Scientist: One phenylalanine on a helix of the target draws my eye, because so many binder side chains crowd onto it. The target is a polymerase beta nucleotidyltransferase domain-containing protein, and the binder is a nanobody. Both are numbered sequentially along the chains shown.
Target: MELEKLPKSIQDELNIAKEIILTAGAKEIYIFGSIARGDYSDNSDIDLAIIGLEKSKFFHVYGELLEKLRHDIDVIGLDYDNEFSTELKKSGTLIRVA
Starting design: QVQLVESGGGLVQPGRSLRLSCAASGYTGRLHLMAWYRQAPGKQRELVASILLSGYTIYADSVKGRFTISRDNGKNTVYLQMNSLKPEDTAVYYCNVYFLDYWGQGTQVTVSS

Modelled complex:
Amino acid sequence: MELEKLPKSIQDELNIAKEIILTAGAKEIYIFGSIARGDYSDNSDIDLAIIGLEKSKFFHVYGELLEKLRHDIDVIGLDYDNEFSTELKKSGTLIRVA
Amino acid sequence: QVQLVESGGGLVQPGRSLRLSCAASGYTGRLHLMAWYRQAPGKQRELVASILLSGYTIYADSVKGRFTISRDNGKNTVYLQMNSLKPEDTAVYYCNVYFLDYWGQGTQVTVSS
């Protein structure tokens, strides 16, 4: 997938999200869900998966994303040892964006 | 504090259906990932199904095609439609919100002749 072909509204939101997440200390950011599958519109939810964010910071970062972004957003820690992350890595489409 | 209340369990015959509900209270916003887990006697708690705010779903292999998770974001409620129930589905079912360590009493599902 070429990220530059995404709607500008989604590209702008991804840039805001990347700055917030990376400033908080995360190492890697991926998209998944409808955007990663190419099944999206200007109003699609943004599904992000991250690596390297300390668990103690997660809800603060998620809260800031919900406050600053106009799209609905989901964030999942890929390195937070849980079964959702395991299944996502196994069967999901993850596209690195930072 | 978020409080989770599961309901809808019961005793049913194999092949029948049940619908579980989980209401989350004590929070006025929309909750992130919501999920159903189950625990049979002597076994570890296992993920059954989960659903993101966006509606993206993941299912355990053992329930794919038989169970459907859904949510009502306006009510912070998650549902589990369980069709074609088998004895192996017998367990206490719990709902949970991602990354929170809050577990309620659960709701018992027993599938037996």
Which residue is it, and what surrounds it?

Colleague: It is the target's F84. In the starting model, the binder's L33, S50, L52, Y56 and I58 all pack against it. Nearby, the target offers more aromatics (F58, F59, Y62) and many acids (D45, D47, D72, D74, E83, E87). The binder's R30 forms a salt bridge with D72. Keep in mind that poses and rankings alike are computed from modelled complexes, not measured, so real binding is unknown. Each edit is made on the template, the best design so far, which changes only when an edited version ranks higher.

Scientist: First step: Y56→W and I58→L, both in CDR2. How does the pair do?

Colleague: It is a poorer predicted binder, so the template stays. Y56 packs on the target's F32, G33, F84 and L88, and I58 on F84, E87 and L88. With both edits, the model settles on no reliable pose, so there are no new contacts to read. Both replacements are still large and hydrophobic, and the old contacts don't explain the drop.

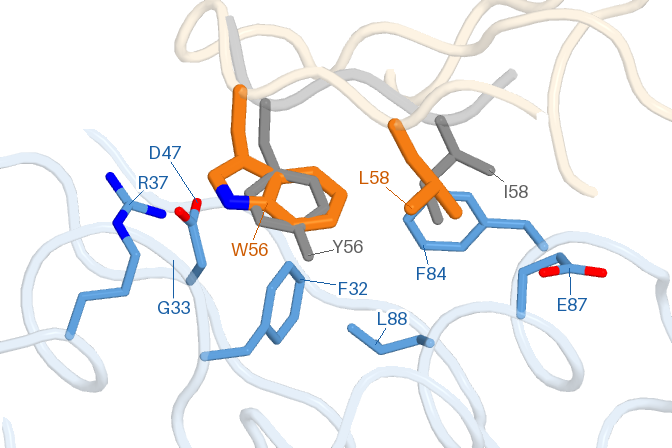
Close-up of Y56→W and I58→L, with the old side chains gray, the new ones orange and the target's residues, including F32, F84, E87 and L88, blue. Throughout, dashed lines are the polar contacts of just the one model drawn; only those that persist from model to model count as bonds in the text.

Scientist: Next, H32→L in CDR1, Y56→W in CDR2 and Y98→D in CDR3, together?

Colleague: The trio underperforms in silico, and the template is unchanged. H32 touches Y62, D74, V75 and I76, and its side chain hydrogen-bonds to V75's backbone. Y98 packs on F58 and I76 and bonds to G77's backbone. Leucine and aspartate may give up those particular bonds, but the pose is unreliable and no single edit can be blamed.

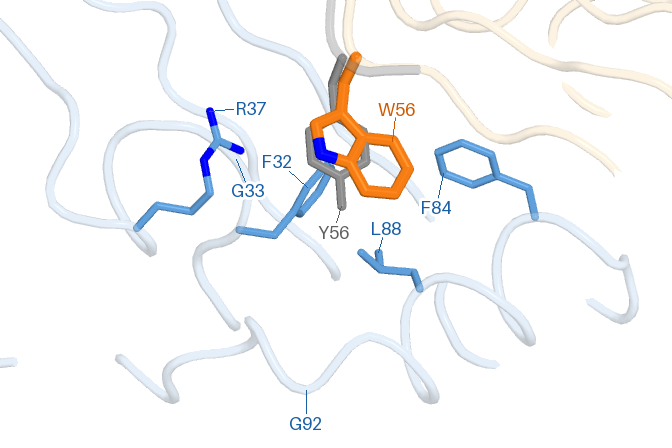
Close-up of Y56→W, with the target's F32, G33, F84 and L88 among the residues drawn.

Scientist: And L53→V with I58→F, both in CDR2?

Colleague: That ranks lower, and the template holds. L53 contributes a hydrogen bond from its own backbone to D74, while I58 packs around F84. The modelled pose is again uncertain. Phenylalanine is bulkier than isoleucine and may crowd position 58, though L53→V could equally be at fault.

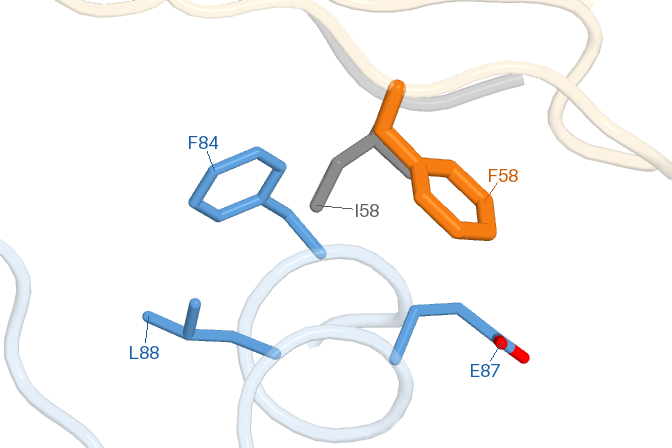
Close-up of I58→F, with the target's F84, E87 and L88 drawn.

Scientist: What about L33→R in CDR1 plus Y98→D in CDR3?

Colleague: This pair outperforms the template in silico and replaces it. L33 only packs on F84; R33 keeps that contact and adds a salt bridge with E83. D98 now packs on F59, giving up Y98's contacts with F58, I76 and G77. The pose shifts, S50 gains a hydrogen bond to E83, and Y56 loses G33 and L88. Opposite charges at R33 and E83 probably help; D98's share is unclear.

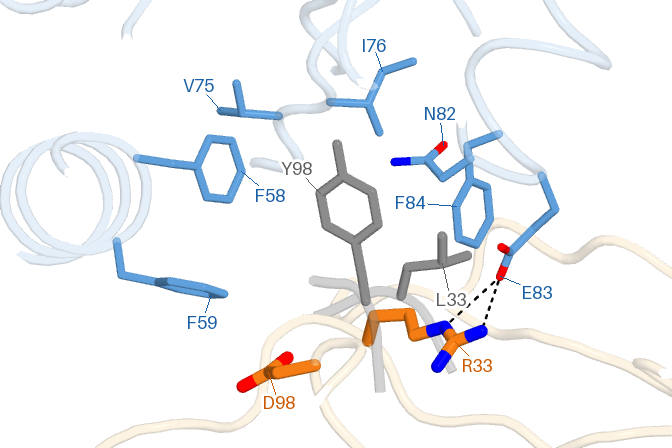
Close-up of L33→R and Y98→D, with the target's F58, F59, E83 and F84 among the residues drawn.

Scientist: On that new template, I58→V alone?

Colleague: It is predicted to be strongly damaging, so it is dropped. I58 packs on E83, F84 and E87, and the valine version has no dependable pose. Valine is smaller, so it probably fills this spot less well.

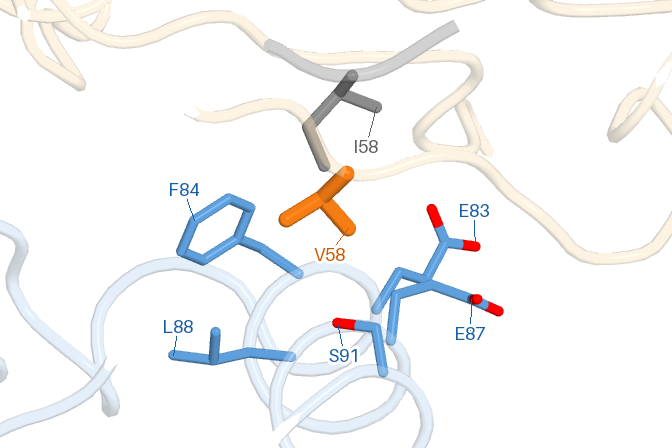
Close-up of I58→V, with the target's E83, F84, E87 and L88 among the residues drawn.

Scientist: H32→N, also alone?

Colleague: It ranks far lower, and the template stays. H32 packs on the aromatics F58 and Y62 and bonds to V75's backbone. No trustworthy pose emerges with N32. Asparagine is polar and has no ring, so it likely suits those aromatics poorly.

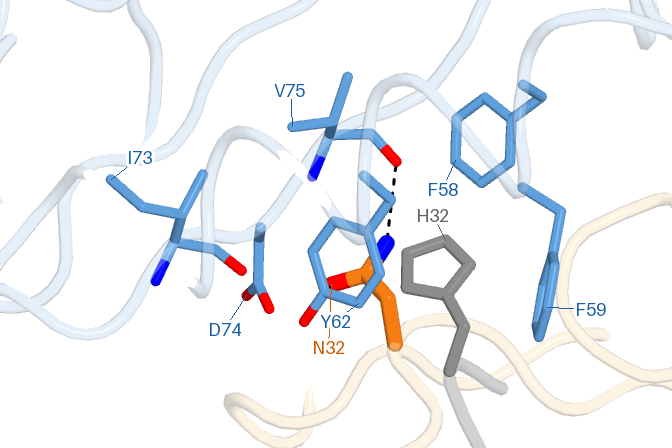
Close-up of H32→N, with the target's F58, F59, Y62 and V75 among the residues drawn.

Scientist: Then L52→F and S54→L in CDR2, with D98→L in CDR3?

Colleague: Together they are a far poorer predicted binder and are not kept. L52 packs on D74, I76 and F84. S54 hydrogen-bonds to D47 and D74, which a leucine side chain cannot do. That loss may matter, but the three edits can't be separated, and the pose is unreliable.

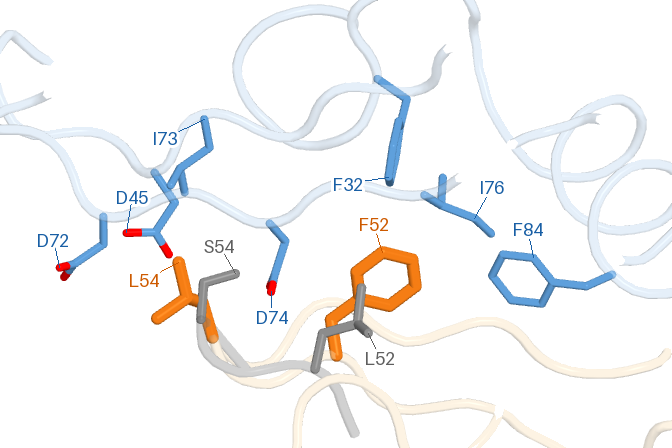
Close-up of L52→F and S54→L, with the target's D45, D74, I76 and F84 among the residues drawn.

Scientist: L53→S and Y56→W, both in CDR2?

Colleague: The pair is predicted to be advantageous and becomes the template. L53 packs on L66 and bonds to D74 through its backbone; S53 trades both for a side-chain hydrogen bond to Y62. W56 keeps F32 and F84 and adds E87. H32 gains F59, though R33 loses its packing on F84 and S54 its packing on D45. Tryptophan's larger aromatic surface may help, but the credit is shared.

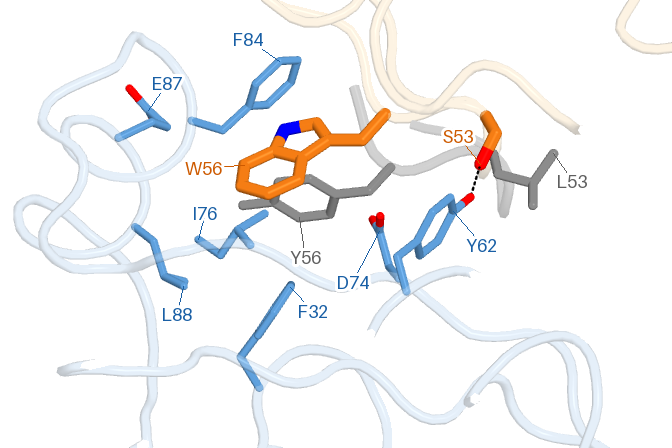
Close-up of L53→S and Y56→W, with the target's F32, Y62, F84 and E87 among the residues drawn.

Scientist: R33→W in CDR1?

Colleague: It ranks far lower, so R33 remains. R33 holds a salt bridge with E83, and uncharged tryptophan cannot replace it. That is the likeliest reason, although the variant's own pose is too uncertain to confirm it.

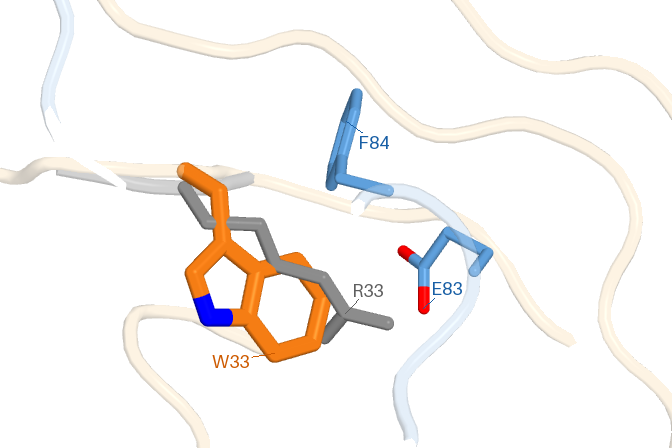
Close-up of R33→W laid onto the earlier design's pose, with the target's E83 and F84 drawn.

Scientist: D98→K and F99→N, side by side in CDR3?

Colleague: They are predicted to be severely damaging, and the template is kept. D98 packs on F59, and F99 on N82 and E83. The edited binder sits differently: K98 hardly reaches D72, while N99 packs on H71 and bonds to the backbones of L69 and H71. Reversing the charge at 98 and losing the ring at 99 may both contribute.

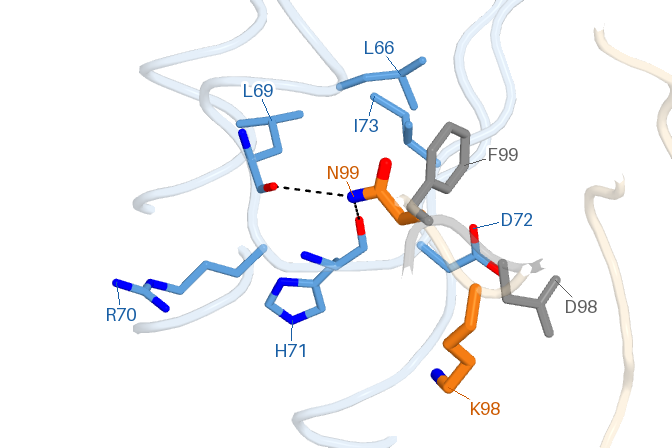
Close-up of D98→K and F99→N, the old binder laid onto the new pose, with the target's L69, H71 and D72 among the residues drawn.

Scientist: H32→L in CDR1, with S54→T and I58→L in CDR2?

Colleague: This trio ranks higher and becomes the template. L32 keeps F58, F59 and Y62 and adds D74, but loses the bond to V75's backbone. T54 keeps its bond to D74, adds another from its backbone, and also packs on D45, D72 and I73. L58 touches the same residues as I58. Elsewhere, R30 regains its salt bridge with D72, and S53 bonds to D74 and I73's backbone. Leucine's hydrophobic side chain plausibly suits the aromatics, but no edit is isolated.

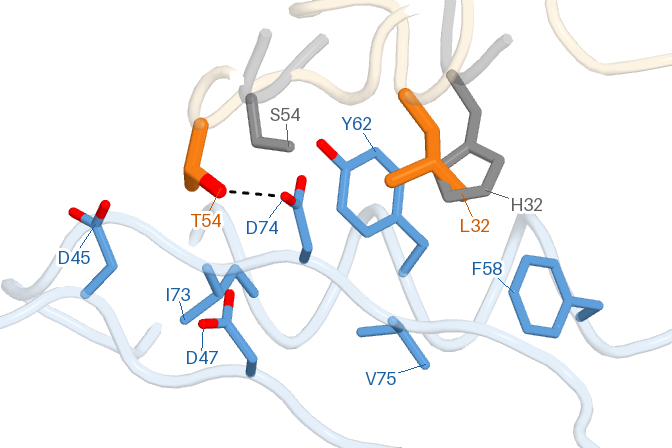
Close-up of H32→L and S54→T, with the target's F58, Y62, I73 and D74 among the residues drawn.

Scientist: T54→Y and G55→S, neighbours in CDR2?

Colleague: They make a poorer predicted binder, so T54 and G55 stay. T54 has hydrogen bonds to D74 and packing around it; G55 only brushes D74. Neither replacement keeps a steady contact, and S53 loses its bond to I73's backbone. Tyrosine may be too bulky here, though G55→S is not ruled out.

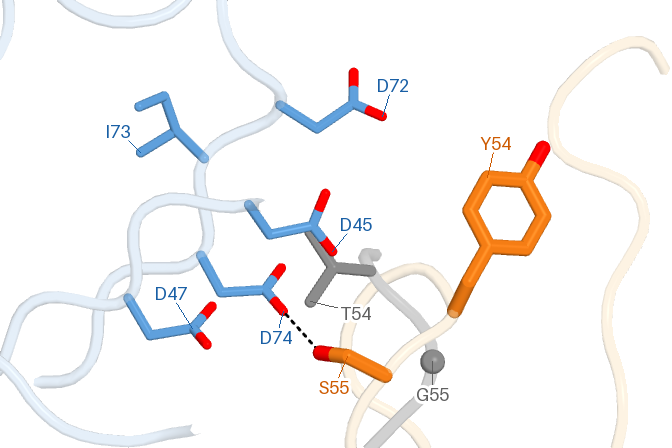
Close-up of T54→Y and G55→S, with the target's D45, D72, I73 and D74 among the residues drawn.

Scientist: F99→Y in CDR3, alone?

Colleague: It outperforms the template in silico and takes its place. F99 packs only on N82; Y99 also packs on E83 and hydrogen-bonds to it. The added hydroxyl, the only difference between the two side chains, probably accounts for the gain.

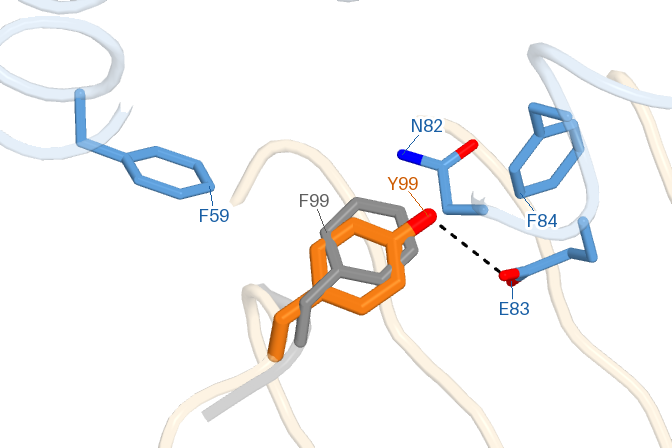
Close-up of F99→Y, with the target's F59, N82, E83 and F84 drawn.

Scientist: I51→M and S53→Y in CDR2?

Colleague: The pair ranks lower and is set aside. M51, like I51, just grazes F84. Y53 packs on D72 and keeps the backbone bond to D74, but S53's side-chain bonds to Y62, D74 and I73's backbone vanish. Tyrosine's size may be the problem, though the edits come together.

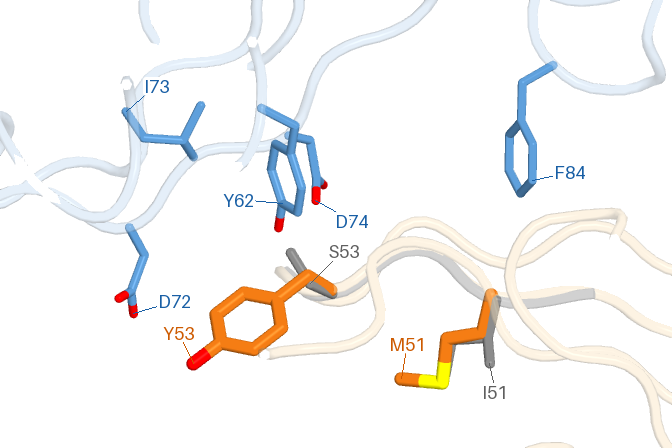
Close-up of I51→M and S53→Y, with the target's Y62, D72, I73 and D74 among the residues drawn.

Scientist: L31→W in CDR1 with Y99→T in CDR3?

Colleague: It is a far poorer predicted binder, and the template stands. L31 makes only slight contact with Y62, while Y99 packs on N82 and E83 and bonds to E83. Threonine is smaller and lacks the ring, which may hurt, but L31→W could share the blame. The pose is not dependable.

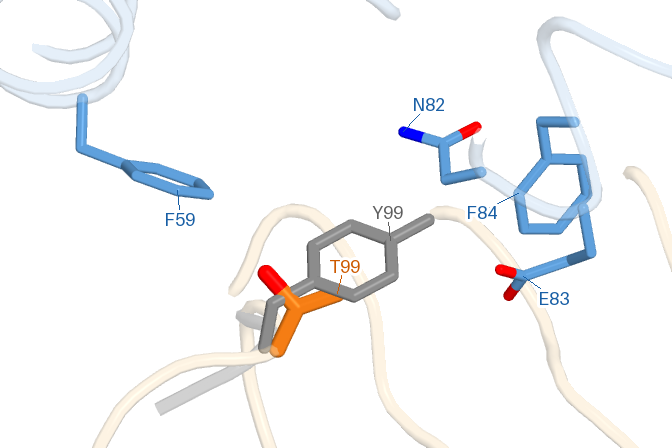
Close-up of Y99→T laid onto the earlier design's pose, with the target's F59, N82, E83 and F84 drawn.

Scientist: L52→W, S53→H and L58→I, all in CDR2?

Colleague: The set ranks far lower, so all three residues stay. L52 packs on D74, I76 and F84, L58 on E83, F84 and E87, and S53 supplies several hydrogen bonds. The larger W52 and H53 may crowd the site, but the model gives no firm pose and the edits can't be untangled.

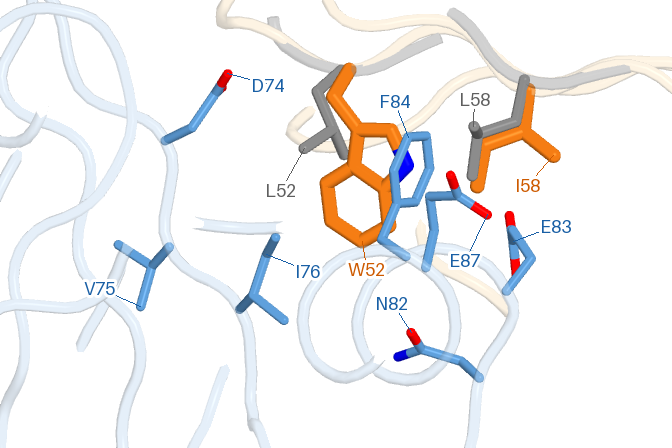
Close-up of L52→W and L58→I laid onto the earlier design's pose, with the target's D74, I76, F84 and E87 among the residues drawn.

Scientist: L31→V in CDR1, by itself?

Colleague: It is predicted to be tolerated, ranking about level, so the template keeps L31. Either side chain only skims Y62, so a slightly smaller one probably changes little.

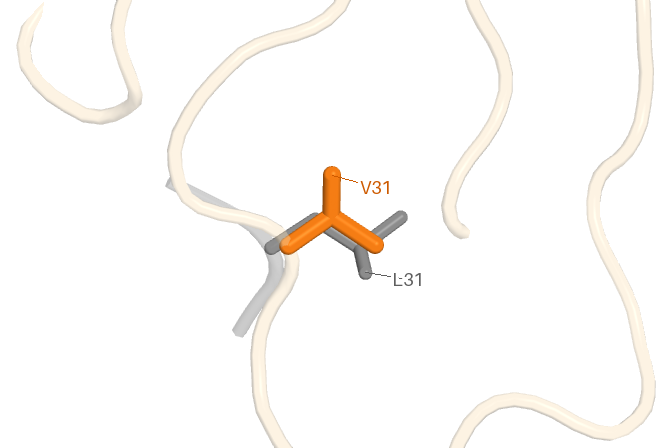
Close-up of L31→V, where no target residue is close enough to be drawn.

Scientist: S50→R and L52→A in CDR2?

Colleague: They are predicted to be highly damaging together, and the template is unchanged. S50 hydrogen-bonds to E83 and packs on it and F84; L52 packs on D74, I76 and F84. Arginine is much larger than serine, and alanine much smaller than leucine, so either could spoil the fit. No reliable pose shows which.

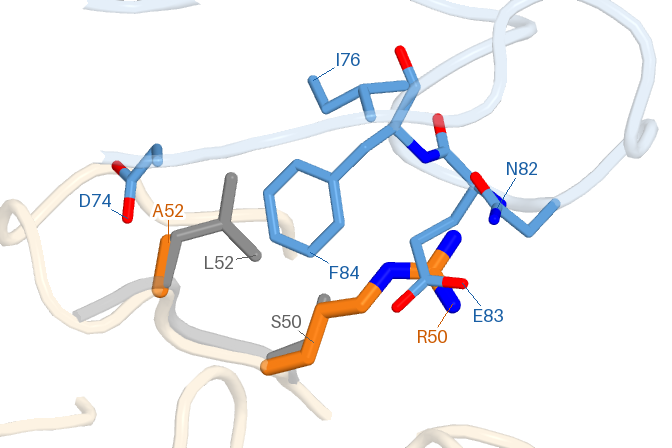
Close-up of S50→R and L52→A laid onto the earlier design's pose, with the target's D74, I76, E83 and F84 among the residues drawn.

Scientist: Where does that leave the template?

Colleague: It is the overall best, ranking far higher in silico than the starting design. It carries H32→L, L33→R, L53→S, S54→T, Y56→W, I58→L, Y98→D and F99→Y.
Final design: QVQLVESGGGLVQPGRSLRLSCAASGYTGRLLRMAWYRQAPGKQRELVASILSTGWTLYADSVKGRFTISRDNGKNTVYLQMNSLKPEDTAVYYCNVDYLDYWGQGTQVTVSS

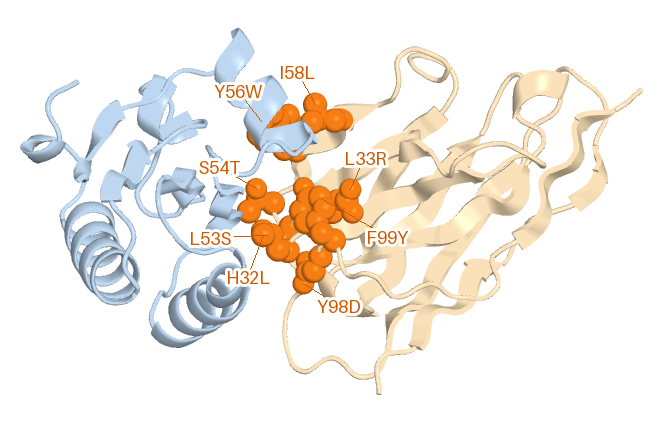
The whole final complex, with the target pale blue, the binder pale orange and the side chains that differ from the start shown as orange spheres.

Scientist: So what does this target want from a binder?

Colleague: The predictions favor a hydrophobic core around F84, ringed by polar and charged groups that answer the acids. The clearest lessons come from single edits. Keep arginine at 33 for E83, and tyrosine at 99, where the hydroxyl adds to the ring. Avoid valine at 58, where isoleucine and leucine both serve, and asparagine at 32, where leucine sits well among F58, F59 and Y62. Position 31 matters little, at least between leucine and valine.

The rest is less certain, because those edits come in groups. Leucine at 52 looks worth keeping, since the sets that change it to phenylalanine, tryptophan or alanine all rank far lower. Small polar residues seem to suit 50, 53 and 54, the last two beside D74; sets placing tyrosine at 53 or 54 lose. Tryptophan at 56 appears in both better and poorer sets, so its value may depend on its partners. So does aspartate at 98, whose role the contacts leave unexplained. R30 is never edited, but its salt bridge with D72 looks worth preserving.